The target was an MPN domain-containing protein from bacteria: MTELEIPVSVFDRMVAQARAAAPIESCGILAGQENRIERLYEMTNIDKSPTHFTMDPAEQFAVVKKMRAAGLKMLAIYHSHPLTPARLSAEDKRLALTPDVAYLVLSLKDAENPCAKVFVVDRDRTSEVPLTIVKG

The starting design was a 65-residue minibinder: MSRKERFLAKAEEQGLPGWFLTSLGKAIKGFKSDEELNRALLKIYESMYEEDQKALLKAVEEADQ

In silico complex, binder last:
């Protein structure tokens, strides 16, 4: 994956989820085709923490069923940083066991100007890739 | 190696996806009993397609050997 596109409607919904959850980290699955996100599946952060997140694994598979039925693939897993910049933590990098999805971090450190960055993790390498907000 | 650690290793060998293995590892990190693990795995099993269910059961079987 060399870039990711997100419709403004999906981006706004992701920001709304993150704002509603703050100061708790929010998370979700961004699904689509190729490099274009089409849908956000909001997920429960079972940690209920302002500094880390864990998706419920049973909830993940339930969403994967819905996603596959809609003809979509998991393109990214997103989580929010209510108070810190859009960076992957050292723990997130270590727990990226396979680089089969991108990781999107949404920062609300500046609540009026949300900042999202996308990362691809391949073993010991983390690369930022472009995220483009598109019409739709 | 604990039962939960053996299970995670076997689940990877059975080809369960990385996004699942990451979330599972985080979710069970604090579990201290086989009962906690079994309850979580049953919930997950019920959410899977049959193909993934087979991989999960195989991983459980091999972790208990």
């Amino acid at each position: 994956m060399t870039e990711l596109e997100i419709p403004v409607s999906v981006f706004d919904r992701m920001v709304a989820q993150a704002r509603a959850a703050a100061p708790i980290e929010s998370c979700g699955i961004l699904a689509g085709q190729e490099n274009r996100i089409e849908r956000l599946y909001e997920m429960t952060n079972i940690d209920k923490s302002p500094t880390h997140f864990t998706m419920d694994p049973a909830e993940q598979f339930a969403v994967v069923k819905k996603m596959r039925a809609a003809g979509l693939k998991m393109l990214a897993i997103y989580h929010s940083h209510p108070l810190t910049p859009a960076r992957l933590s050292a723990e997130d990098k270590r727990l990226a066991l396979t680089p089969d999805v991108a990781y999107l971090v949404l920062s609300l450190k500046d609540a009026e100007n949300p900042c999202a960055k996308v990362f691809v993790v391949d073993r010991d390498r983390t690369s930022e890739v472009p995220l483009t907000i598109v019409k739709g | 190696m604990s039962r939960k650690e053996r299970f995670l290793a076997k689940a990877e060998e059975q080809g369960l996806p990385g996004w699942f293995l990451t979330s599972l590892g985080k979710a069970i990190k604090g579990f201290k009993s086989d009962e906690e693990l079994n309850r979580a795995l049953l919930k997950i099993y019920e959410s899977m397609y049959e193909e993934d269910q087979k991989a999960l059961l195989k991983a459980v079987e091999e972790a208990d050997q």

Nothing was measured in a laboratory; every structure and every outcome was computed.

The site centred on a target helix carrying Pro57, Ala58, Gln60, Phe61 and Val64, with acidic Asp56 just before it and basic Lys65 and Arg68 farther along. The binder's second helix, including Trp19, Phe20 and Ser23, lay against this surface and also reached the target's Phe53, Thr54 and Leu95. Its third helix covered Ala58 and Phe61, while the following loop and fourth helix faced the basic end. Each round altered the current lead, the best design up to that point.

## Round 1: Lys43Ile

Were the binder to take on Lys43Ile, the predicted result would be weaker binding. Lys43, in the third helix, only grazed the target's Asp56 and Ala58, yet the isoleucine variant could not be placed reliably. A positive charge near Asp56 may have helped even without a salt bridge. The starting design remained the current lead.

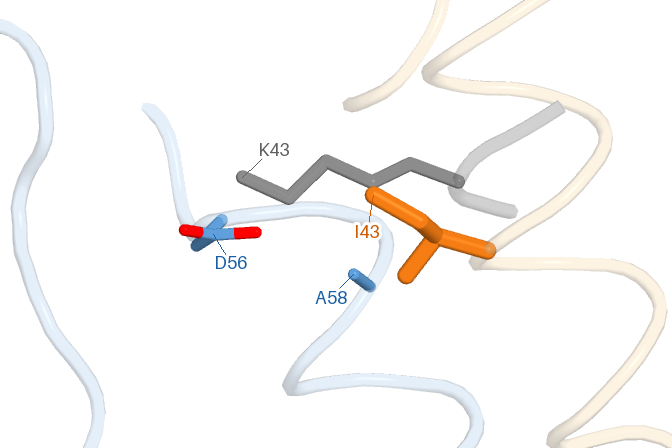
Lys43Ile beside the target's Asp56 and Ala58, with the old side chain in gray, the new one in orange and target residues in blue. Dashes in these pictures mark polar contacts in a single prediction; some don't hold up in repeat predictions, and the text doesn't count them.

## Round 2: Leu21Val

In silico, the Leu21Val variant's affinity declined relative to the current lead. Leu21, in the second helix, made only glancing contact with the target's Leu97, and with valine the binder's position became uncertain. So light a contact hardly explained the loss, though valine's poorer fit to helices may have contributed. Leucine stayed.

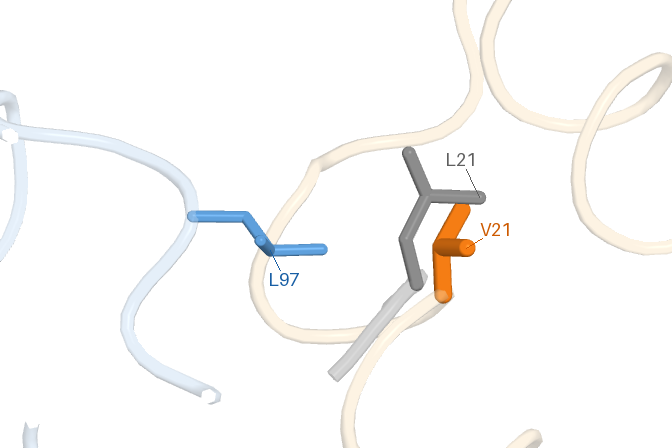
Leu21Val near the target's Leu97.

## Round 3: Tyr49Asp

Per the model, Tyr49Asp probably enhanced recognition of the target, and by a wide margin. From the binder's loop, Tyr49 had rested against the target's Lys65 and Arg68 and hydrogen-bonded to the Lys65 backbone. Aspartate instead formed a salt bridge with Arg68, and elsewhere the binder's Trp19 gained contact with the target's Ile77. A compact negative side chain apparently suited this basic patch better than an aromatic ring. The variant became the current lead.

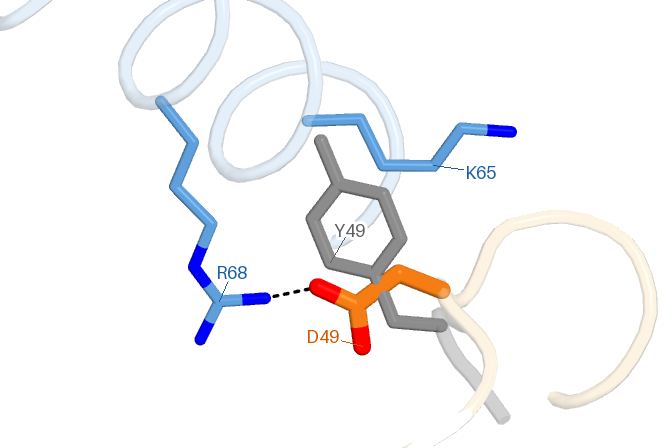
Tyr49Asp with the target's Lys65 and Arg68.

## Round 4: Ser47Tyr

With Ser47Tyr, the modelled association seemed to deteriorate sharply. Ser47, in the third helix, had hydrogen-bonded to the backbone of the target's Ala58 while nestling against that residue, Phe61 and Ala62. The tyrosine variant yielded no dependable complex and was dropped. Its large ring probably could not fit where the two helices approached so closely.

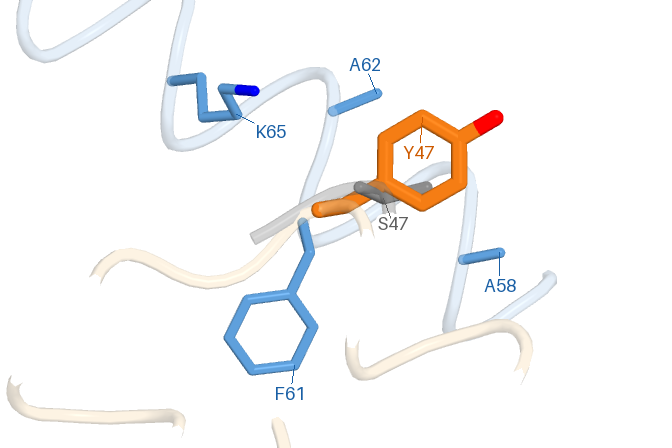
Ser47Tyr among the target's Ala58, Phe61, Ala62 and Lys65.

## Round 5: Asp52Ile

Giving the binder Asp52Ile resulted in a large predicted loss of binding. Asp52, in the fourth helix, had touched the target's Phe61 and formed a salt bridge with Arg68. Isoleucine had no charge to offer the arginine, a plausible reason why no convincing arrangement emerged. Aspartate was retained.

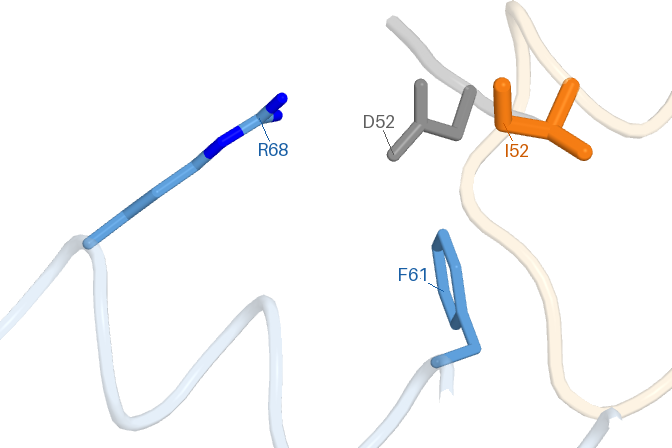
Asp52Ile next to the target's Phe61 and Arg68.

## Round 6: Leu24Ile

The Leu24Ile variant's computed affinity fell far below that of the current lead. Both isomers reached the target's Pro57 from the second helix, but other contacts shifted. The binder's Trp19 lost the target's Ile77, and the target's Phe61 touched the binder's Ile44 in place of Ser47. Branching closer to the backbone may have changed how the binder sat. Leu24 was kept.

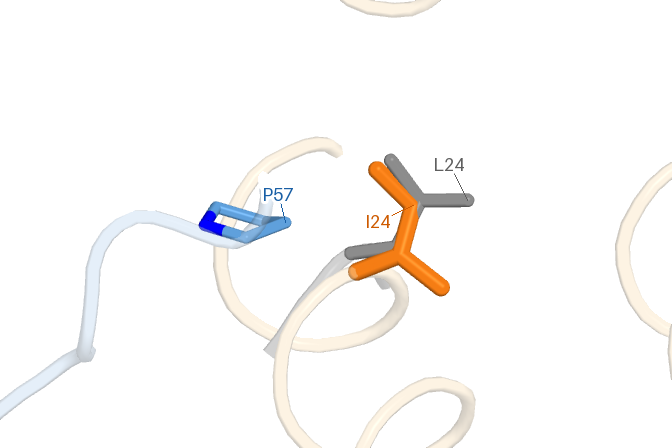
Leu24Ile and the target's Pro57.

## Round 7: Ser23Ala

According to the model, Ser23Ala probably impaired recognition severely. Ser23, in the second helix, had hydrogen-bonded to the target's Gln60, and the alanine variant had no trustworthy placement. Since the substitution removed only a hydroxyl group, that bond was the likeliest explanation. The current lead was unchanged.

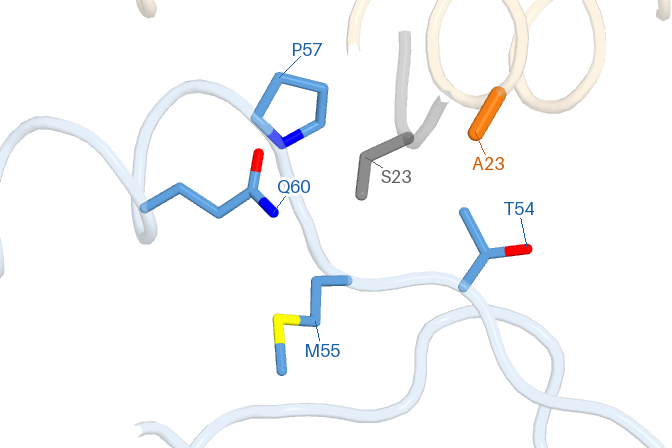
Ser23Ala, overlaid on the earlier design's pose, with the target's Thr54, Met55, Pro57 and Gln60.

## Round 8: Ile44Val

With Ile44Val, the predicted association seemed to hold. Valine, one carbon smaller, preserved this third-helix position's contacts with the target's Pro57 and Ala58, suggesting that the extra carbon added little. With no clear gain, the current lead kept isoleucine.

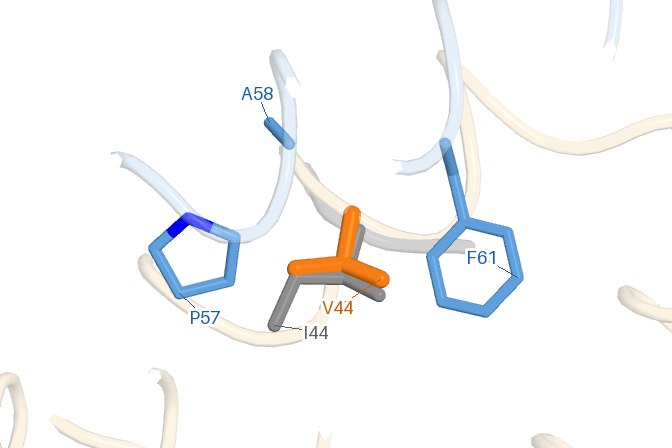
Ile44Val beside the target's Pro57, Ala58 and Phe61.

## Round 9: Ser23Phe

Were the binder to carry Ser23Phe, a steep loss of binding would be expected. Phenylalanine could not reproduce serine's hydrogen bond to the target's Gln60, and the structure of the complex was left in doubt. Crowding was possible too, but small alanine had also fared badly, so the missing hydroxyl was the simpler inference. Serine stayed.

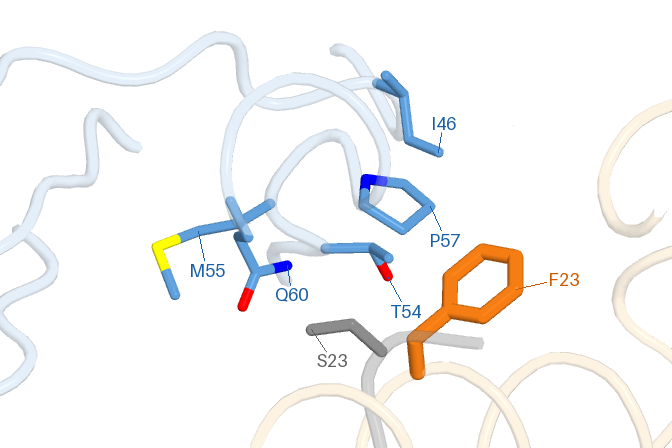
Ser23Phe with the target's Ile46, Thr54, Met55, Pro57 and Gln60.

## Round 10: Ala27Lys

In silico, the Ala27Lys variant's affinity improved over the current lead. Ala27, in the second helix, had touched only the target's Pro57. Lysine kept that contact, reached the target's Ile46 and formed a salt bridge with Asp56, while the binder's Leu21 settled against the target's Leu97. Lysine's long hydrocarbon stem and charged tip probably both suited this mixed surface. The substitution was carried forward.

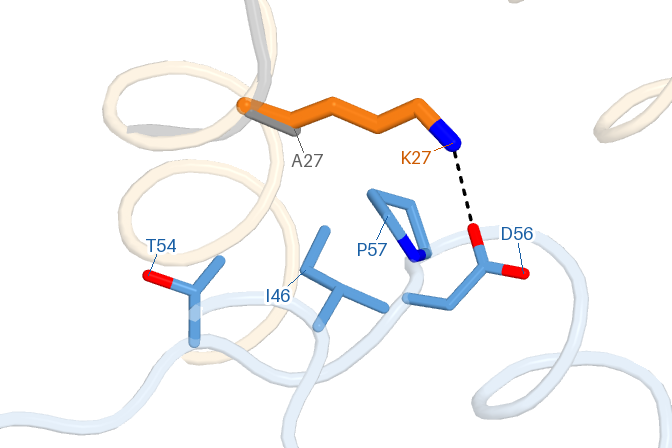
Ala27Lys among the target's Ile46, Thr54, Asp56 and Pro57.

## Round 11: Ser47Leu

Per the model, Ser47Leu probably weakened recognition. Leucine still touched the target's Ala58 but gave up serine's hydrogen bond and its contacts with Phe61 and Ala62. The binder's Pro17 and Asp52 also parted from Phe61, and Asp52 lost its salt bridge to the target's Arg68. As with tyrosine, a bulkier residue may have pushed the surfaces apart. The variant was set aside.

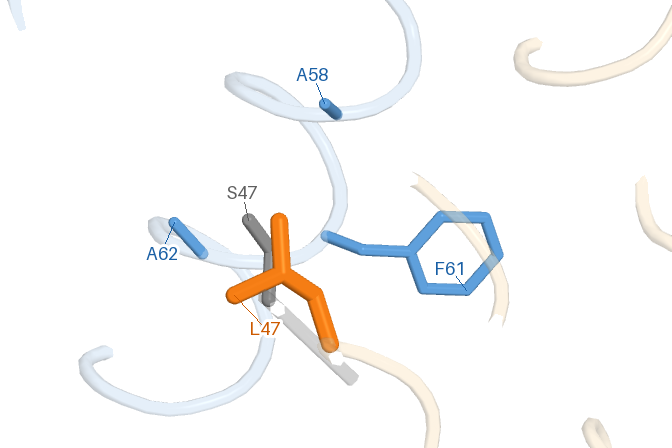
Ser47Leu near the target's Ala58, Phe61 and Ala62.

## Round 12: Trp19Tyr

With Trp19Tyr, the computed association appeared to worsen greatly. Trp19 had lain against the target's Gln60, Phe61, Val64, Met74, Ile77 and Val101, with its backbone hydrogen-bonded to Gln60. The tyrosine variant could not be positioned with any certainty. A single ring with a polar tip probably filled this mostly hydrophobic pocket poorly. Tryptophan remained.

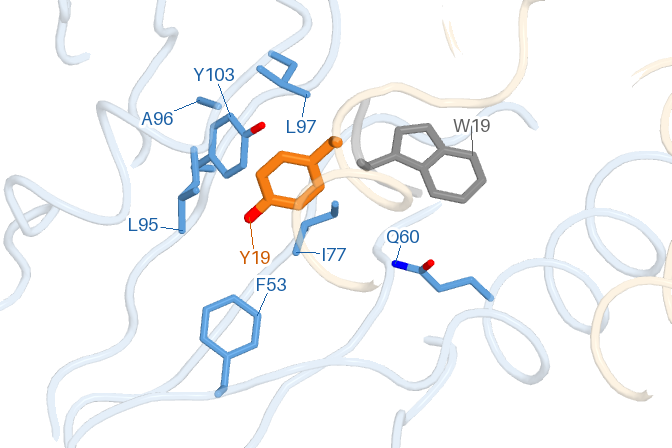
Trp19Tyr, overlaid on the earlier design's pose, with target residues including Phe53, Gln60, Ile77 and Leu95.

## Round 13: Met48Ile

Taking on Met48Ile left the binder with much weaker predicted binding. This loop position touched the target's Phe61 before and after. However, the binder's Pro17, Trp19 and Leu21 lost their respective contacts with the target's Phe61, Ile77 and Leu97, although the Trp19 backbone gained a hydrogen bond to the target's Thr98. Flexible methionine may have allowed a fit that branched isoleucine did not, and it was kept.

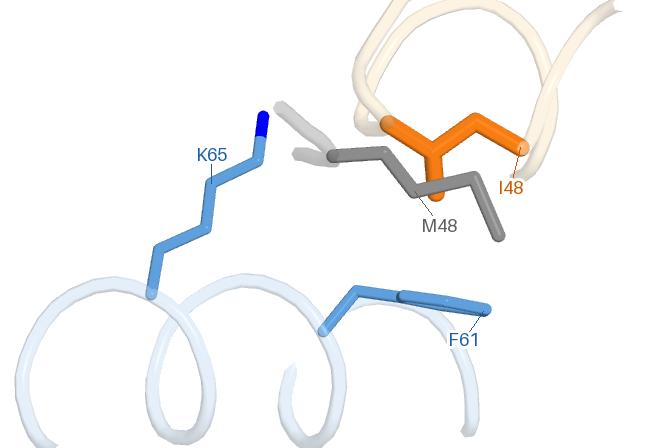
Met48Ile beside the target's Phe61 and Lys65.

## Round 14: Ala40Glu

The Ala40Glu variant's modelled affinity rose above that of the current lead. Ala40, in the third helix, had made no consistent contact with the target. Glutamate placed a negative charge near the target's Asp56, which would ordinarily be repulsive, so the contacts did not explain the gain. This variant became the current lead.

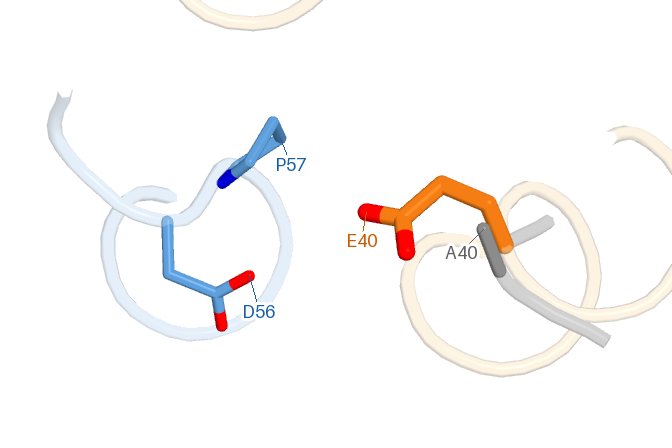
Ala40Glu near the target's Asp56 and Pro57.

## Round 15: Trp19His

By the model's account, Trp19His probably impaired recognition heavily. Tryptophan's broad contact with the target, including Val64, Met74 and Ile77, gave way to a poorly defined complex. Histidine, like tyrosine, was smaller and more polar, reinforcing the inference that an aromatic ring alone was not enough. The substitution was dropped.

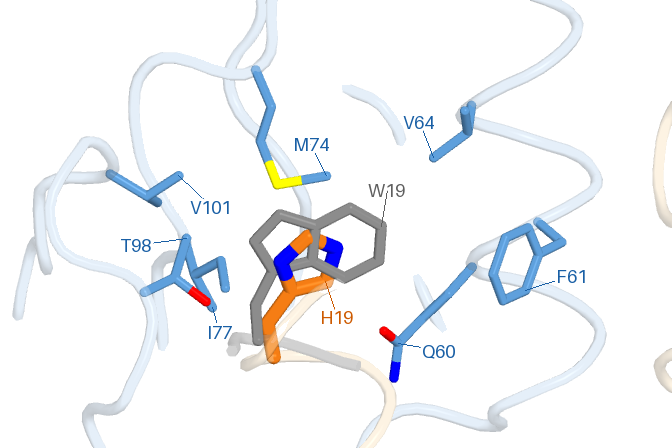
Trp19His among the target's Gln60, Phe61, Val64, Met74, Ile77, Thr98 and Val101.

## Round 16: Glu40Ile

With Glu40Ile, the predicted association seemed to deteriorate badly. Isoleucine removed the like charge near the target's Asp56 and made no lasting contact of its own. Again the contacts offered no explanation, though glutamate may have suited the binder's own helix better than either alanine or isoleucine. Glu40 stayed.

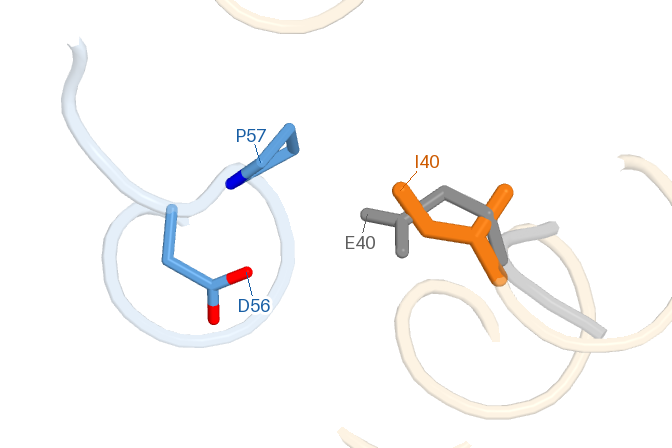
Glu40Ile with the target's Asp56 and Pro57.

## The resulting design

The best design overall carried Ala27Lys + Ala40Glu + Tyr49Asp, ranked far above the start and had a confidently predicted interface.

Its sequence was: MSRKERFLAKAEEQGLPGWFLTSLGKKIKGFKSDEELNRELLKIYESMDEEDQKALLKAVEEADQ

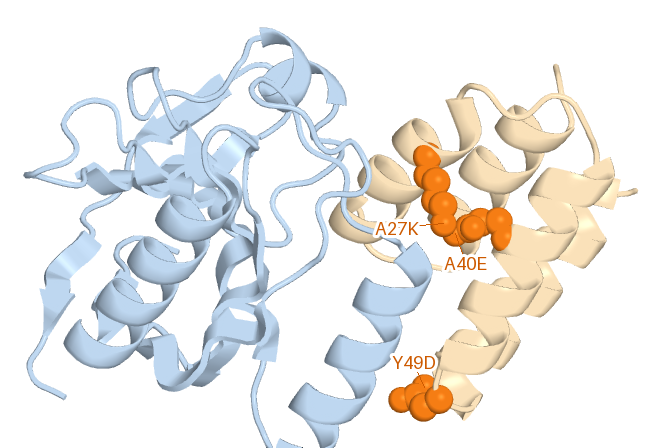
The whole final complex, with the target in pale blue, the binder in pale orange and the side chains of Lys27, Glu40 and Asp49 as orange spheres.

## What the target wanted

The predictions favored a hydrophobic centre with complementary charges on either side. Binder position 19 called for tryptophan against the target's Val64, Met74 and Ile77, while the binder's Phe20, Leu24, Ile44 and Met48 covered the target's Pro57 and Phe61. Small hydrogen-bonding serines were preferred at binder positions 23 and 47, facing the target's Gln60 and Ala58 backbone. At the edges, the binder's Lys27 paired with the target's Asp56, and its Asp49 and Asp52 with the target's Arg68. Glutamate was favored at binder position 40 for reasons that remained unclear.

The binder changes predicted to hurt were smaller rings at 19, loss of the hydroxyl at 23, bulk at 47 and loss of the acid at 52. Isoleucine or valine, both branched next to the backbone, also fared worse wherever they replaced another kind of residue, at 21, 24, 40, 43, 48 and 52. Only position 44, already branched that way, accepted valine with little predicted change.